Minibinder design against 2-amino-4-hydroxy-6-hydroxymethyldihydropteridine pyrophosphokinase

The starting design was a 64-residue helical minibinder set against 2-amino-4-hydroxy-6-hydroxymethyldihydropteridine pyrophosphokinase, a folate-pathway enzyme from Enterobacterales. All structures and binding effects described here were inferred by computation, not observed.

Target sequence: MTFRVYLALGSNLAQPLQQVRAALSALDAIQHTRVVCCSSFYRSRPLGPQDQPDYLNAVVELETALAAESLLDHTQAIELEQGRERKEHRWGPRTLDLDILLFGDAIIQTERLTVPHYDMKNREFMLYPLAEIAPELIFPDGETLAQRLTHVDRNGLTLWDNKKRDNTQRDTEPYDDEKLTRTVGH

Starting binder sequence: MTLEELYREAERLLESGELIPHERRQLEKVVYNSPHPSPESAMGSLERDLAYFRGNVARRAAAR

In silico complex, binder last:
Amino acid sequence: MTFRVYLALGSNLAQPLQQVRAALSALDAIQHTRVVCCSSFYRSRPLGPQDQPDYLNAVVELETALAAESLLDHTQAIELEQGRERKEHRWGPRTLDLDILLFGDAIIQTERLTVPHYDMKNREFMLYPLAEIAPELIFPDGETLAQRLTHVDRNGLTLWDNKKRDNTQRDTEPYDDEKLTRTVGH
Amino acid sequence: MTLEELYREAERLLESGELIPHERRQLEKVVYNSPHPSPESAMGSLERDLAYFRGNVARRAAAR
């Protein structure tokens, strides 16, 4: 039996896009687990010292046959391996964060894990990326994601590559219109 | 309470030794790598976190 899992992914390391791609690859390599899809990457400004870089946030959908705490063992190992660039100070160095938001329809309360994530219903940087990939989601308590979003402001959350996207659909590869100059023979 | 006072209270809770490892990890993410896009969002988050984790601590103490 497999479970649909939603993971919040956050990074403020020096090359957060490369970090997120590495994390997605590591998640897809977890035994009995695969990445189904990932939201766009979103930007949040950190609230600590003004010289910290922006925070990148995304939500990932996984399919797994692992139990929730077995999956947590793997996500914690990925955090540890890929988030090693920190110094241990307040407003310290950047990290990689992987948080289990939802694990199927389960309600889990152990010493190691709370599912649904204890504060996700109040966090725009978790809810808005989740809504991109799961707009019809119903929480285990019966509240819909759409209902929840009416109570949570976007608070200036924007896409990481915040140049205006092409007004066409997003059914193909990622692209950046400003950076296509080399392909048009200039 | 000011945002700075909320951060200091959260740091005291982290240093108190009263949180279990999962709780410590969650609060550290907010305190050290706050992803909130505004002071109001951060203040709300810290107030919720302090209430939630202090509540957990109190329940464990009462169960002894």

The binder's second helix lay across a polar surface, with Gln26 hydrogen-bonded to target Asp99 and His117, and Lys29 salt-bridged to target Glu79 and Asp99. The loop that followed rested on target Tyr55 and Phe125, and the third helix gathered around target Tyr118. Each trial edited the current lead, initially this design, and was compared with it.

Trial 1. Y7E+N33D+Y52F changed all three helices. Tyr7 had grazed target Leu47, Asn33 had hydrogen-bonded to target Asn12 and Thr95, and Tyr52 had leaned on target Tyr118. The variant was predicted to be a far weaker hit than the current lead. No reliable binding position emerged, so the cause was unclear, though Asp33 may have brought negative charge too near target Asp97.

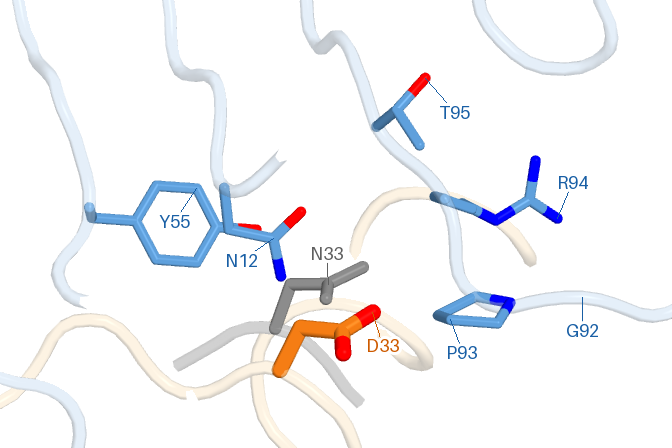
N33D with target Asn12, Tyr55 and Thr95; in close-ups the old side chain is gray, the new one orange and target residues blue. In every panel, a dashed line is a polar contact in that particular model; the text counts only contacts that most of the models share.

Trial 2. H22I+D49H replaced His22 in the second helix, which had hydrogen-bonded to the backbone of target Arg112, and Asp49 in the third, which had bonded to target Tyr118 while close to the like-charged Asp119. The predicted binding outcome was a wash. Ile22 lay against target Glu111 through Leu113, and His49 hydrogen-bonded to both target Tyr118 and Asp119. Losses elsewhere, including the bond from Gln26 to target Asp99, may have offset the relieved repulsion.

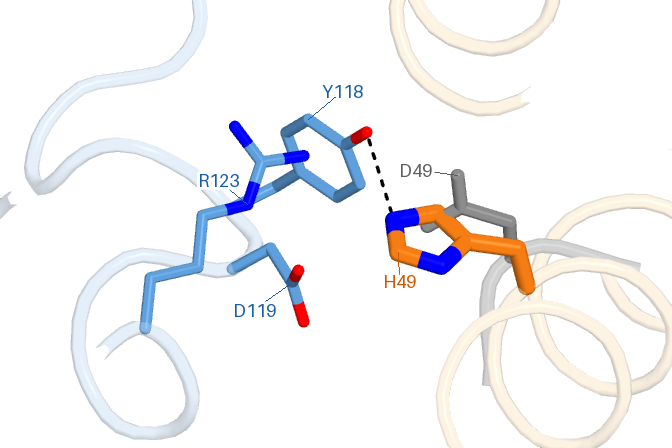
D49H with target Tyr118, Asp119 and Arg123.

Trial 3. E11D+F53N altered Glu11 in the first helix, which had no lasting partner on the target, and Phe53 in the third, which had rested on target Tyr118. As modeled, the pair appeared to impair binding. Neither new residue held a contact. Losing the aromatic surface against the tyrosine was the likelier cause, although the edits were not separated.

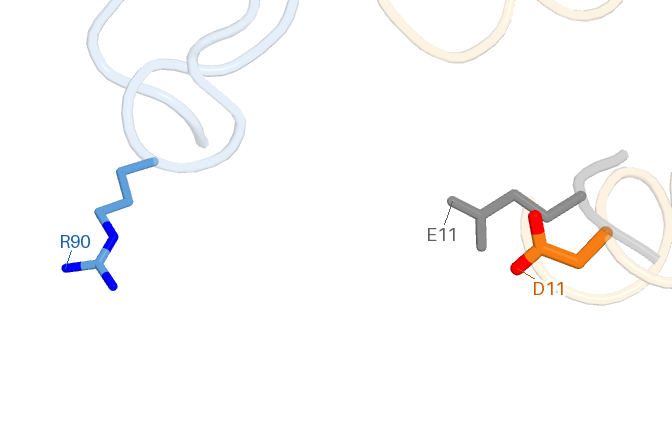
E11D with target Arg90.

Trial 4. Y7A+S45Y+F53M changed Tyr7, Phe53 and the third-helix residue Ser45, which had only brushed target Asp119 and Arg123. The combination was predicted to be unfavorable for binding. Ala7 met target Arg90 and Trp91, and Tyr45 lay against target Arg123 and Phe125 and bonded to Glu124. Met53, however, hardly reached target Tyr118, suggesting that the new contacts could not make up for the missing ring.

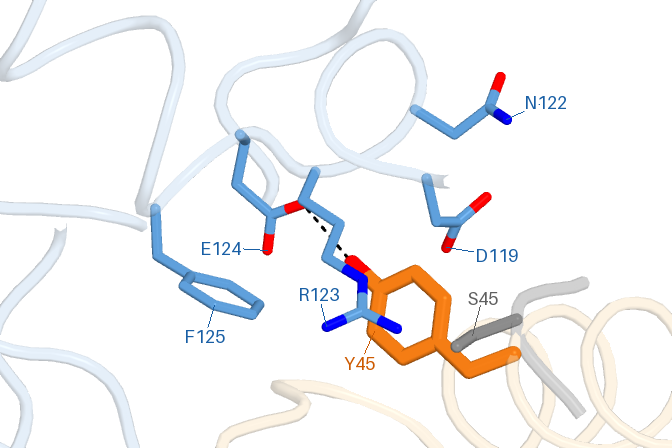
S45Y with target Asp119, Arg123, Glu124 and Phe125.

Trial 5. Y7S+V30M+S38D involved marginal contacts: Tyr7 with target Leu47, second-helix Val30 with target Tyr118 and Arg123, and loop residue Ser38 with target Leu47 and Asn155. One would expect this variant to bind about as tightly as the current lead. Ser7 and Met30 made little or no contact. Asp38 hydrogen-bonded to target Asn155 but sat near the like-charged Glu124, and those effects may have cancelled.

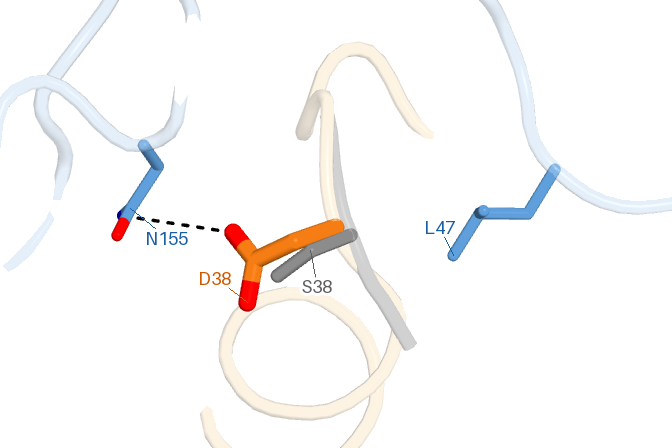
S38D with target Leu47 and Asn155.

Trial 6. E4P+F53Y put proline in place of first-helix Glu4, which had not engaged the target, and added a hydroxyl to the ring that met target Tyr118. The edits lowered predicted affinity. Pro4 stayed clear of the target, and Tyr53 only skimmed target Tyr118. The hydroxyl may have fitted poorly, or the proline may have disturbed its helix.

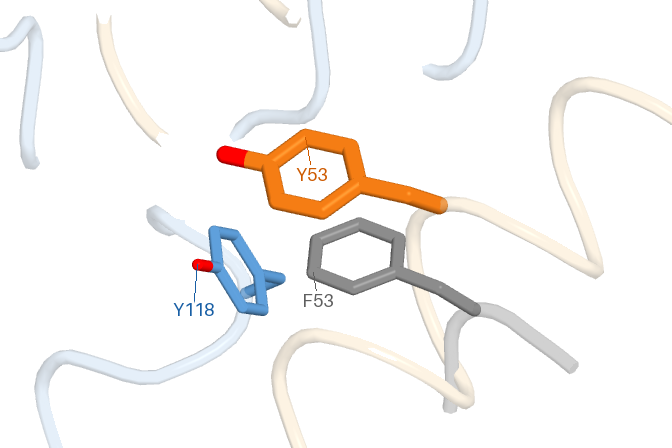
F53Y with target Tyr118.

Trial 7. P35T+R48A+D49Q changed Asp49 and two other interface residues. Pro35, in the loop, had rested on target Tyr55 and Phe125 with a backbone bond to Ser44, and third-helix Arg48 had formed a salt bridge with target Asp119. This binder was predicted to be a much weaker hit than the current lead. Thr35 kept the aromatic contacts but not the bond, Ala48 lost touch with the target, and Gln49 bonded to target Tyr118, Asp119 and Arg123. The missing bridge and a looser loop were both plausible causes.

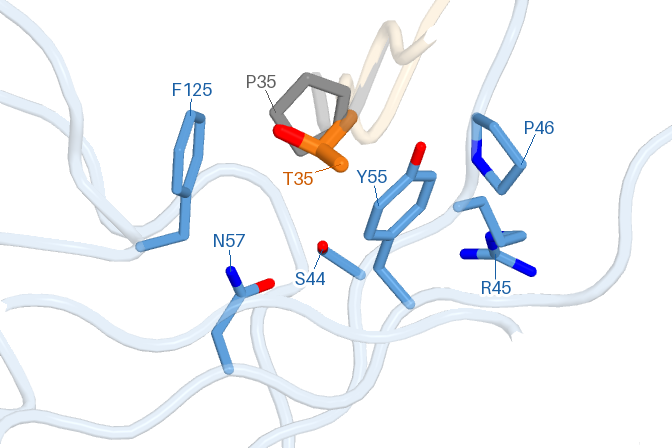
P35T with target Ser44, Tyr55 and Phe125.

Trial 8. R8A+N33S+D49S shortened three side chains. First-helix Arg8 had no stable partner on the target, Asn33 had bonded to target Asn12 and Thr95, and Asp49 had sat by target Tyr118 and Asp119. The computed binding outcome was a large gain, and the variant became the current lead with all three edits. Ala8 remained out of contact. Ser33 hydrogen-bonded to target Asp97 and, through its backbone, to target Tyr55, while Ser49 kept the bond to target Tyr118 without a negative charge beside Asp119. Small hydroxyl groups probably suited these acidic surroundings, though no edit was tested alone. Several loop contacts that had disappeared in trials 4 and 6 disappeared here too, so they seemed dispensable.

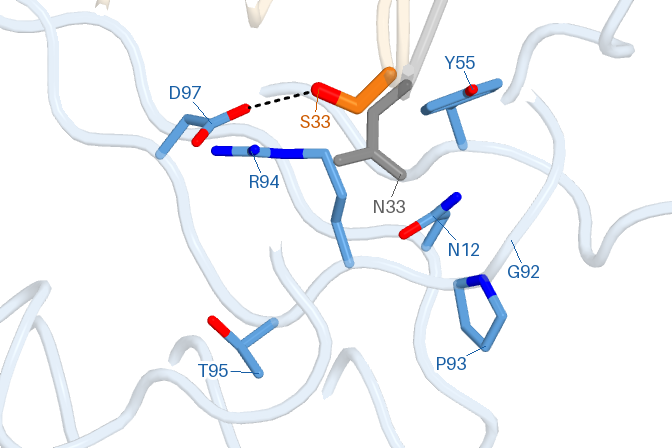
N33S with target Asn12, Tyr55, Thr95 and Asp97.

Trial 9. P35V+R48E replaced the proline lying on target Tyr55 and Phe125 and reversed the charge paired with target Asp119. In the model, this appeared to impair binding severely. The binder could not be placed with confidence. Glu48 would probably have been repelled by target Asp119, and valine would have restrained the loop less than proline did.

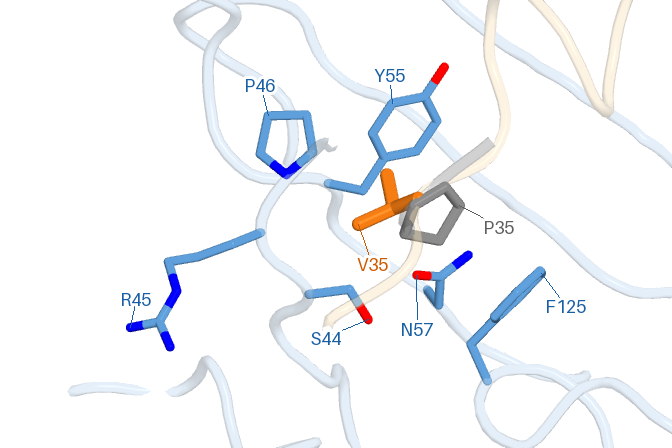
P35V with target Ser44, Tyr55 and Phe125.

Trial 10. K29V+P39K+R48K changed Lys29, which had bridged target Glu79 and Asp99, Pro39, which had met target Leu47 at the start of the third helix, and Arg48, the partner of target Asp119. The set was predicted to be strongly unfavorable for binding. No dependable complex was obtained. Valine could not have paired with the target's acidic cluster, making K29V a reasonable but unproven suspect.

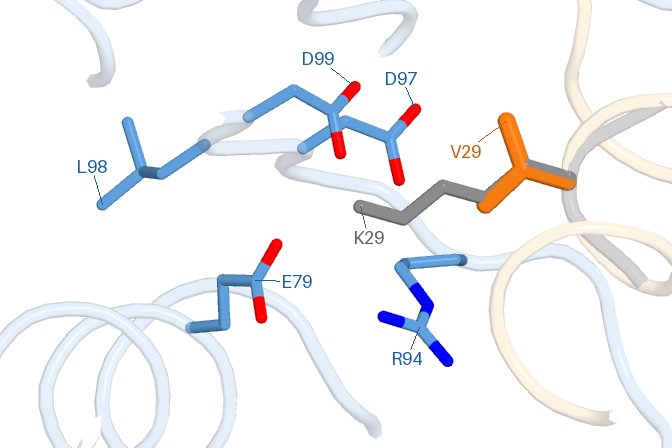
K29V with target Glu79, Asp97 and Asp99.

Trial 11. Y32E+P35D+H36I reworked the end of the second helix and the adjoining loop. Tyr32 had lain against target His89 and Arg90, Pro35 against target Tyr55 and Phe125, and His36 had shared a backbone hydrogen bond with target Leu47. One would expect the variant to bind more weakly than the current lead. Glu32 formed salt bridges with target Arg84 and Arg94, but Asp35 came close to target Asp97 and Asp99, and Ile36 lost the backbone bond. The repulsion and the altered loop probably outweighed the bridges.

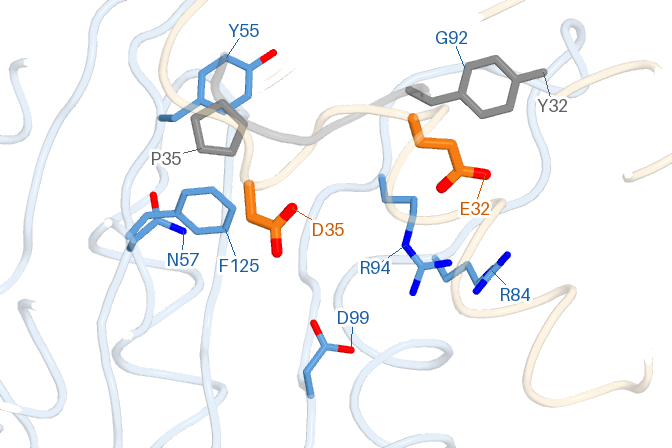
Y32E+P35D with target Tyr55, Arg84, Arg94, Asp99 and Phe125.

Trial 12. R25E+E28D+S33G fell within the second helix. Arg25 had paired with target Glu79, Glu28 had no regular partner, and Ser33 had bonded to target Tyr55 and Asp97. These edits reduced the computed affinity. Glu25 and Asp28 both bridged to target Arg94, but Glu25 now faced the like charge of target Glu79, and Gly33 made neither of the serine's bonds. Either drawback could have accounted for the result.

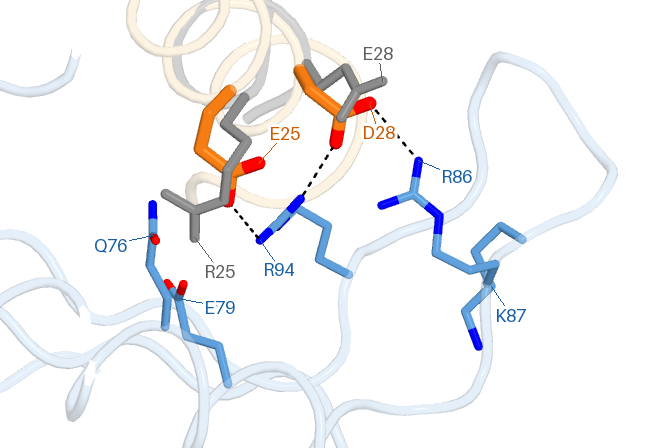
R25E+E28D with target Gln76, Glu79 and Arg94.

Trial 13. S38N+F53L changed Ser38, at the edge of target Leu47, and Phe53, on target Tyr118. The resulting binder was predicted to be a far weaker hit than the current lead. Asn38 stayed peripheral, Leu53 held no contact, and Gln26 lost its bonds to target Asp99 and His117. Removing the ring may have unsettled the wider patch around the target tyrosine.

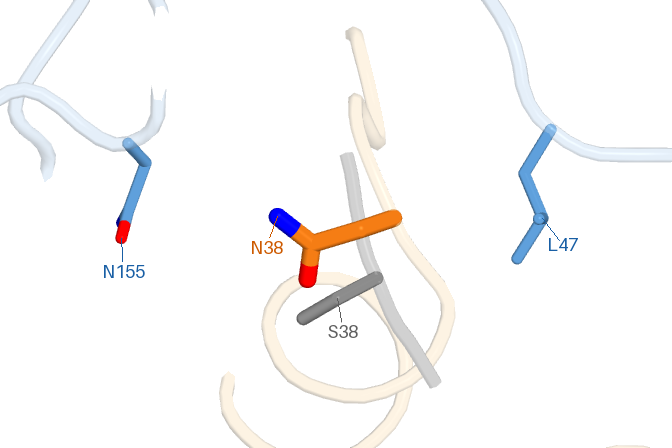
S38N with target Leu47 and Asn155.

Trial 14. S38N+A42P paired the same loop edit with a proline at third-helix Ala42; both old residues had grazed target Leu47. The predicted binding outcome was a loss. Asn38 brushed target Asn155, Pro42 made no sustained contact, and Arg48 came near the like-charged target Arg123. The proline may have distorted its helix. The drop was smaller than in trial 13, consistent with F53L having added to that one.

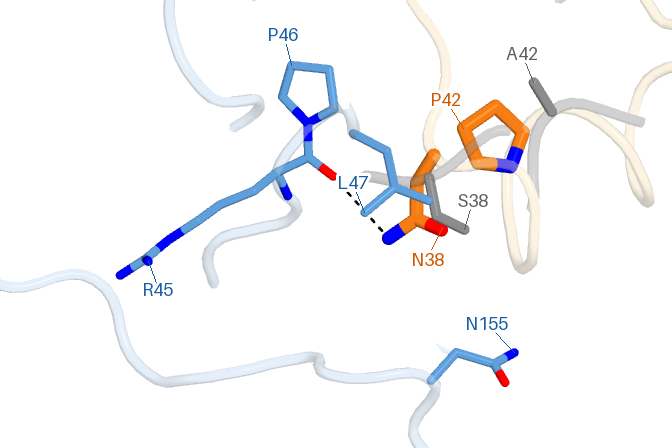
S38N+A42P, with the old binder laid onto the new pose, beside target Arg45, Pro46, Leu47 and Asn155.

Trial 15. R25Q+A42L+F53L replaced Arg25, bridged to target Glu79, Ala42, beside target Leu47, and Phe53, against target Tyr118. The modeled variant appeared to bind much less well. Gln25 and Leu42 made only glancing contacts, Leu53 made none that lasted, and the binder shifted on the target. Giving up the bridge and the ring together probably loosened both contacting helices.

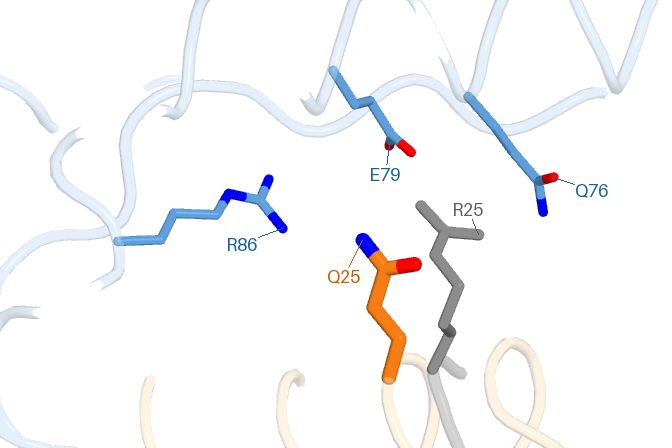
R25Q with target Gln76, Glu79 and Arg86.

Trial 16. E28D+S33T+S45V changed the unpaired Glu28, Ser33 with its bonds to target Tyr55 and Asp97, and Ser45 at the fringe of target Asp119. The combination was predicted to be roughly neutral for binding. Asp28 bridged to target Lys87, and Val45 settled against target Arg123 and Phe125. Thr33 lost the bond to target Tyr55 but kept the one to Asp97, so its hydroxyl seemed an adequate substitute. The extra contacts brought no evident benefit.

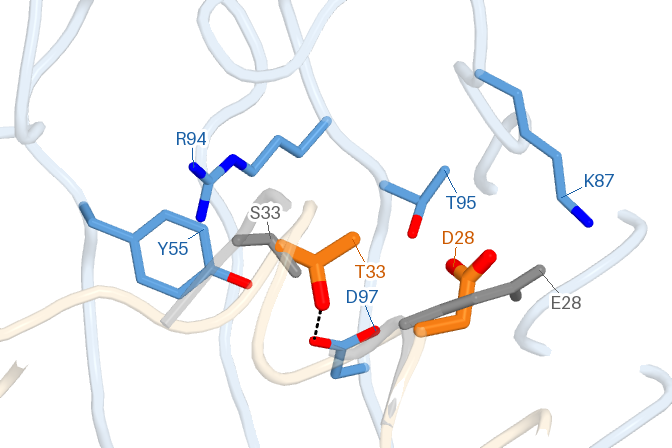
E28D+S33T with target Tyr55, Lys87, Arg94 and Asp97.

Trial 17. I20V+H22G trimmed two residues where the loop entered the second helix. Ile20 had rested on target Glu111, and His22 had lain against target Arg112 and Leu113, bonding to the backbone of Arg112 and Thr114. One would expect this variant to bind more tightly, and it became the current lead with both edits. Val20 kept its contact, Gly22 made a backbone-to-backbone hydrogen bond with target Glu111, and Arg25 gained contact with target Gln76. Less bulk may have let the two chains sit closer, though the edits were not separated.

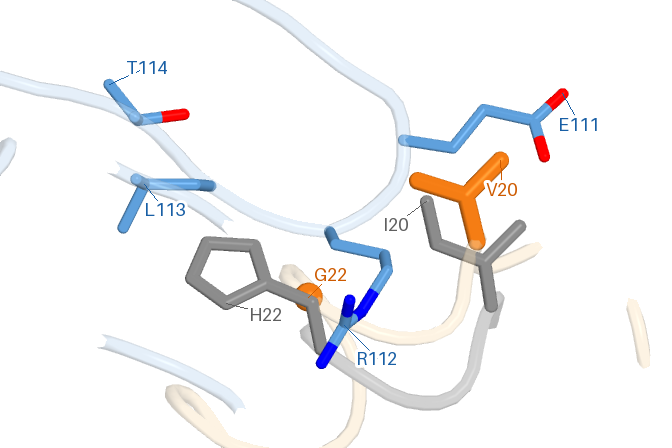
I20V+H22G with target Glu111, Arg112, Leu113 and Thr114.

Trial 18. R25M+S49M put methionine in place of Arg25, which had met target Gln76 and Glu79, and Ser49, which had bonded to target Tyr118. The pair sharply lowered predicted affinity. Met25 still touched target Gln76 and Met49 still touched target Tyr118, but the salt bridge and hydrogen bond were gone. Nonpolar contact alone was apparently not enough at one or both sites.

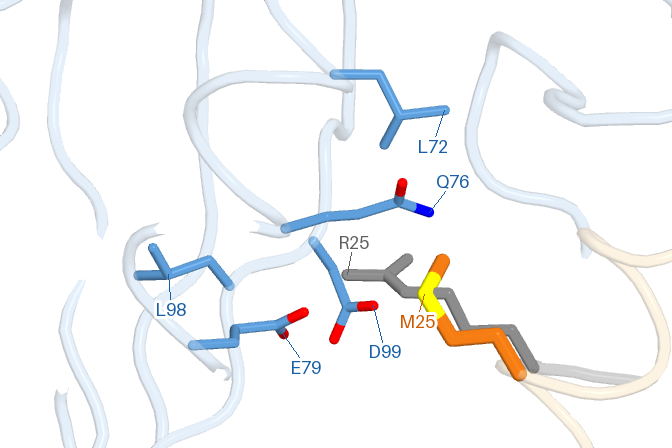
R25M with target Gln76, Glu79 and Asp99.

The best design overall came from trial 17 and carried R8A+I20V+H22G+N33S+D49S. It was predicted to bind far better than the starting design, with a confidently modeled interface.

Final binder sequence: MTLEELYAEAERLLESGELVPGERRQLEKVVYSSPHPSPESAMGSLERSLAYFRGNVARRAAAR

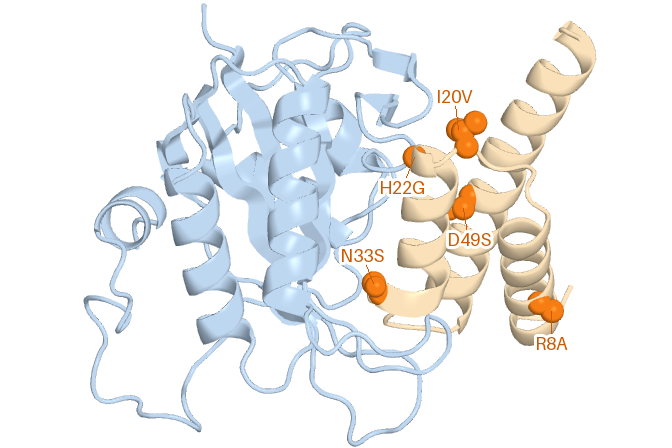
The final complex, with the target pale blue, the binder pale orange and side chains that differ from the start as orange spheres.

The predictions favored a binder that met this target's acidic residues with positive charges and small hydrogen-bond donors. Binder Arg25 and Lys29 paired with target Glu79, Lys29 and Gln26 engaged target Asp99, and Arg48 paired with target Asp119. Serine suited position 33, beside target Asp97, where threonine also seemed tolerated, and position 49, beside target Tyr118. That tyrosine was also covered by binder Tyr52 and Phe53, and every variant replacing Phe53 fared worse. So did every variant replacing Pro35, which sat on target Tyr55 and Phe125. Near target Glu111, the small Val20 and Gly22 were preferred as a pair.

The predictions argued against acidic side chains at binder positions 25, 33, 35 and 48, against trading polar partners for nonpolar bulk, and against new prolines within helices. Added contacts around positions 28, 38 and 45 brought no net gain. Because every trial combined edits, these preferences rested on patterns across variants rather than on single substitutions.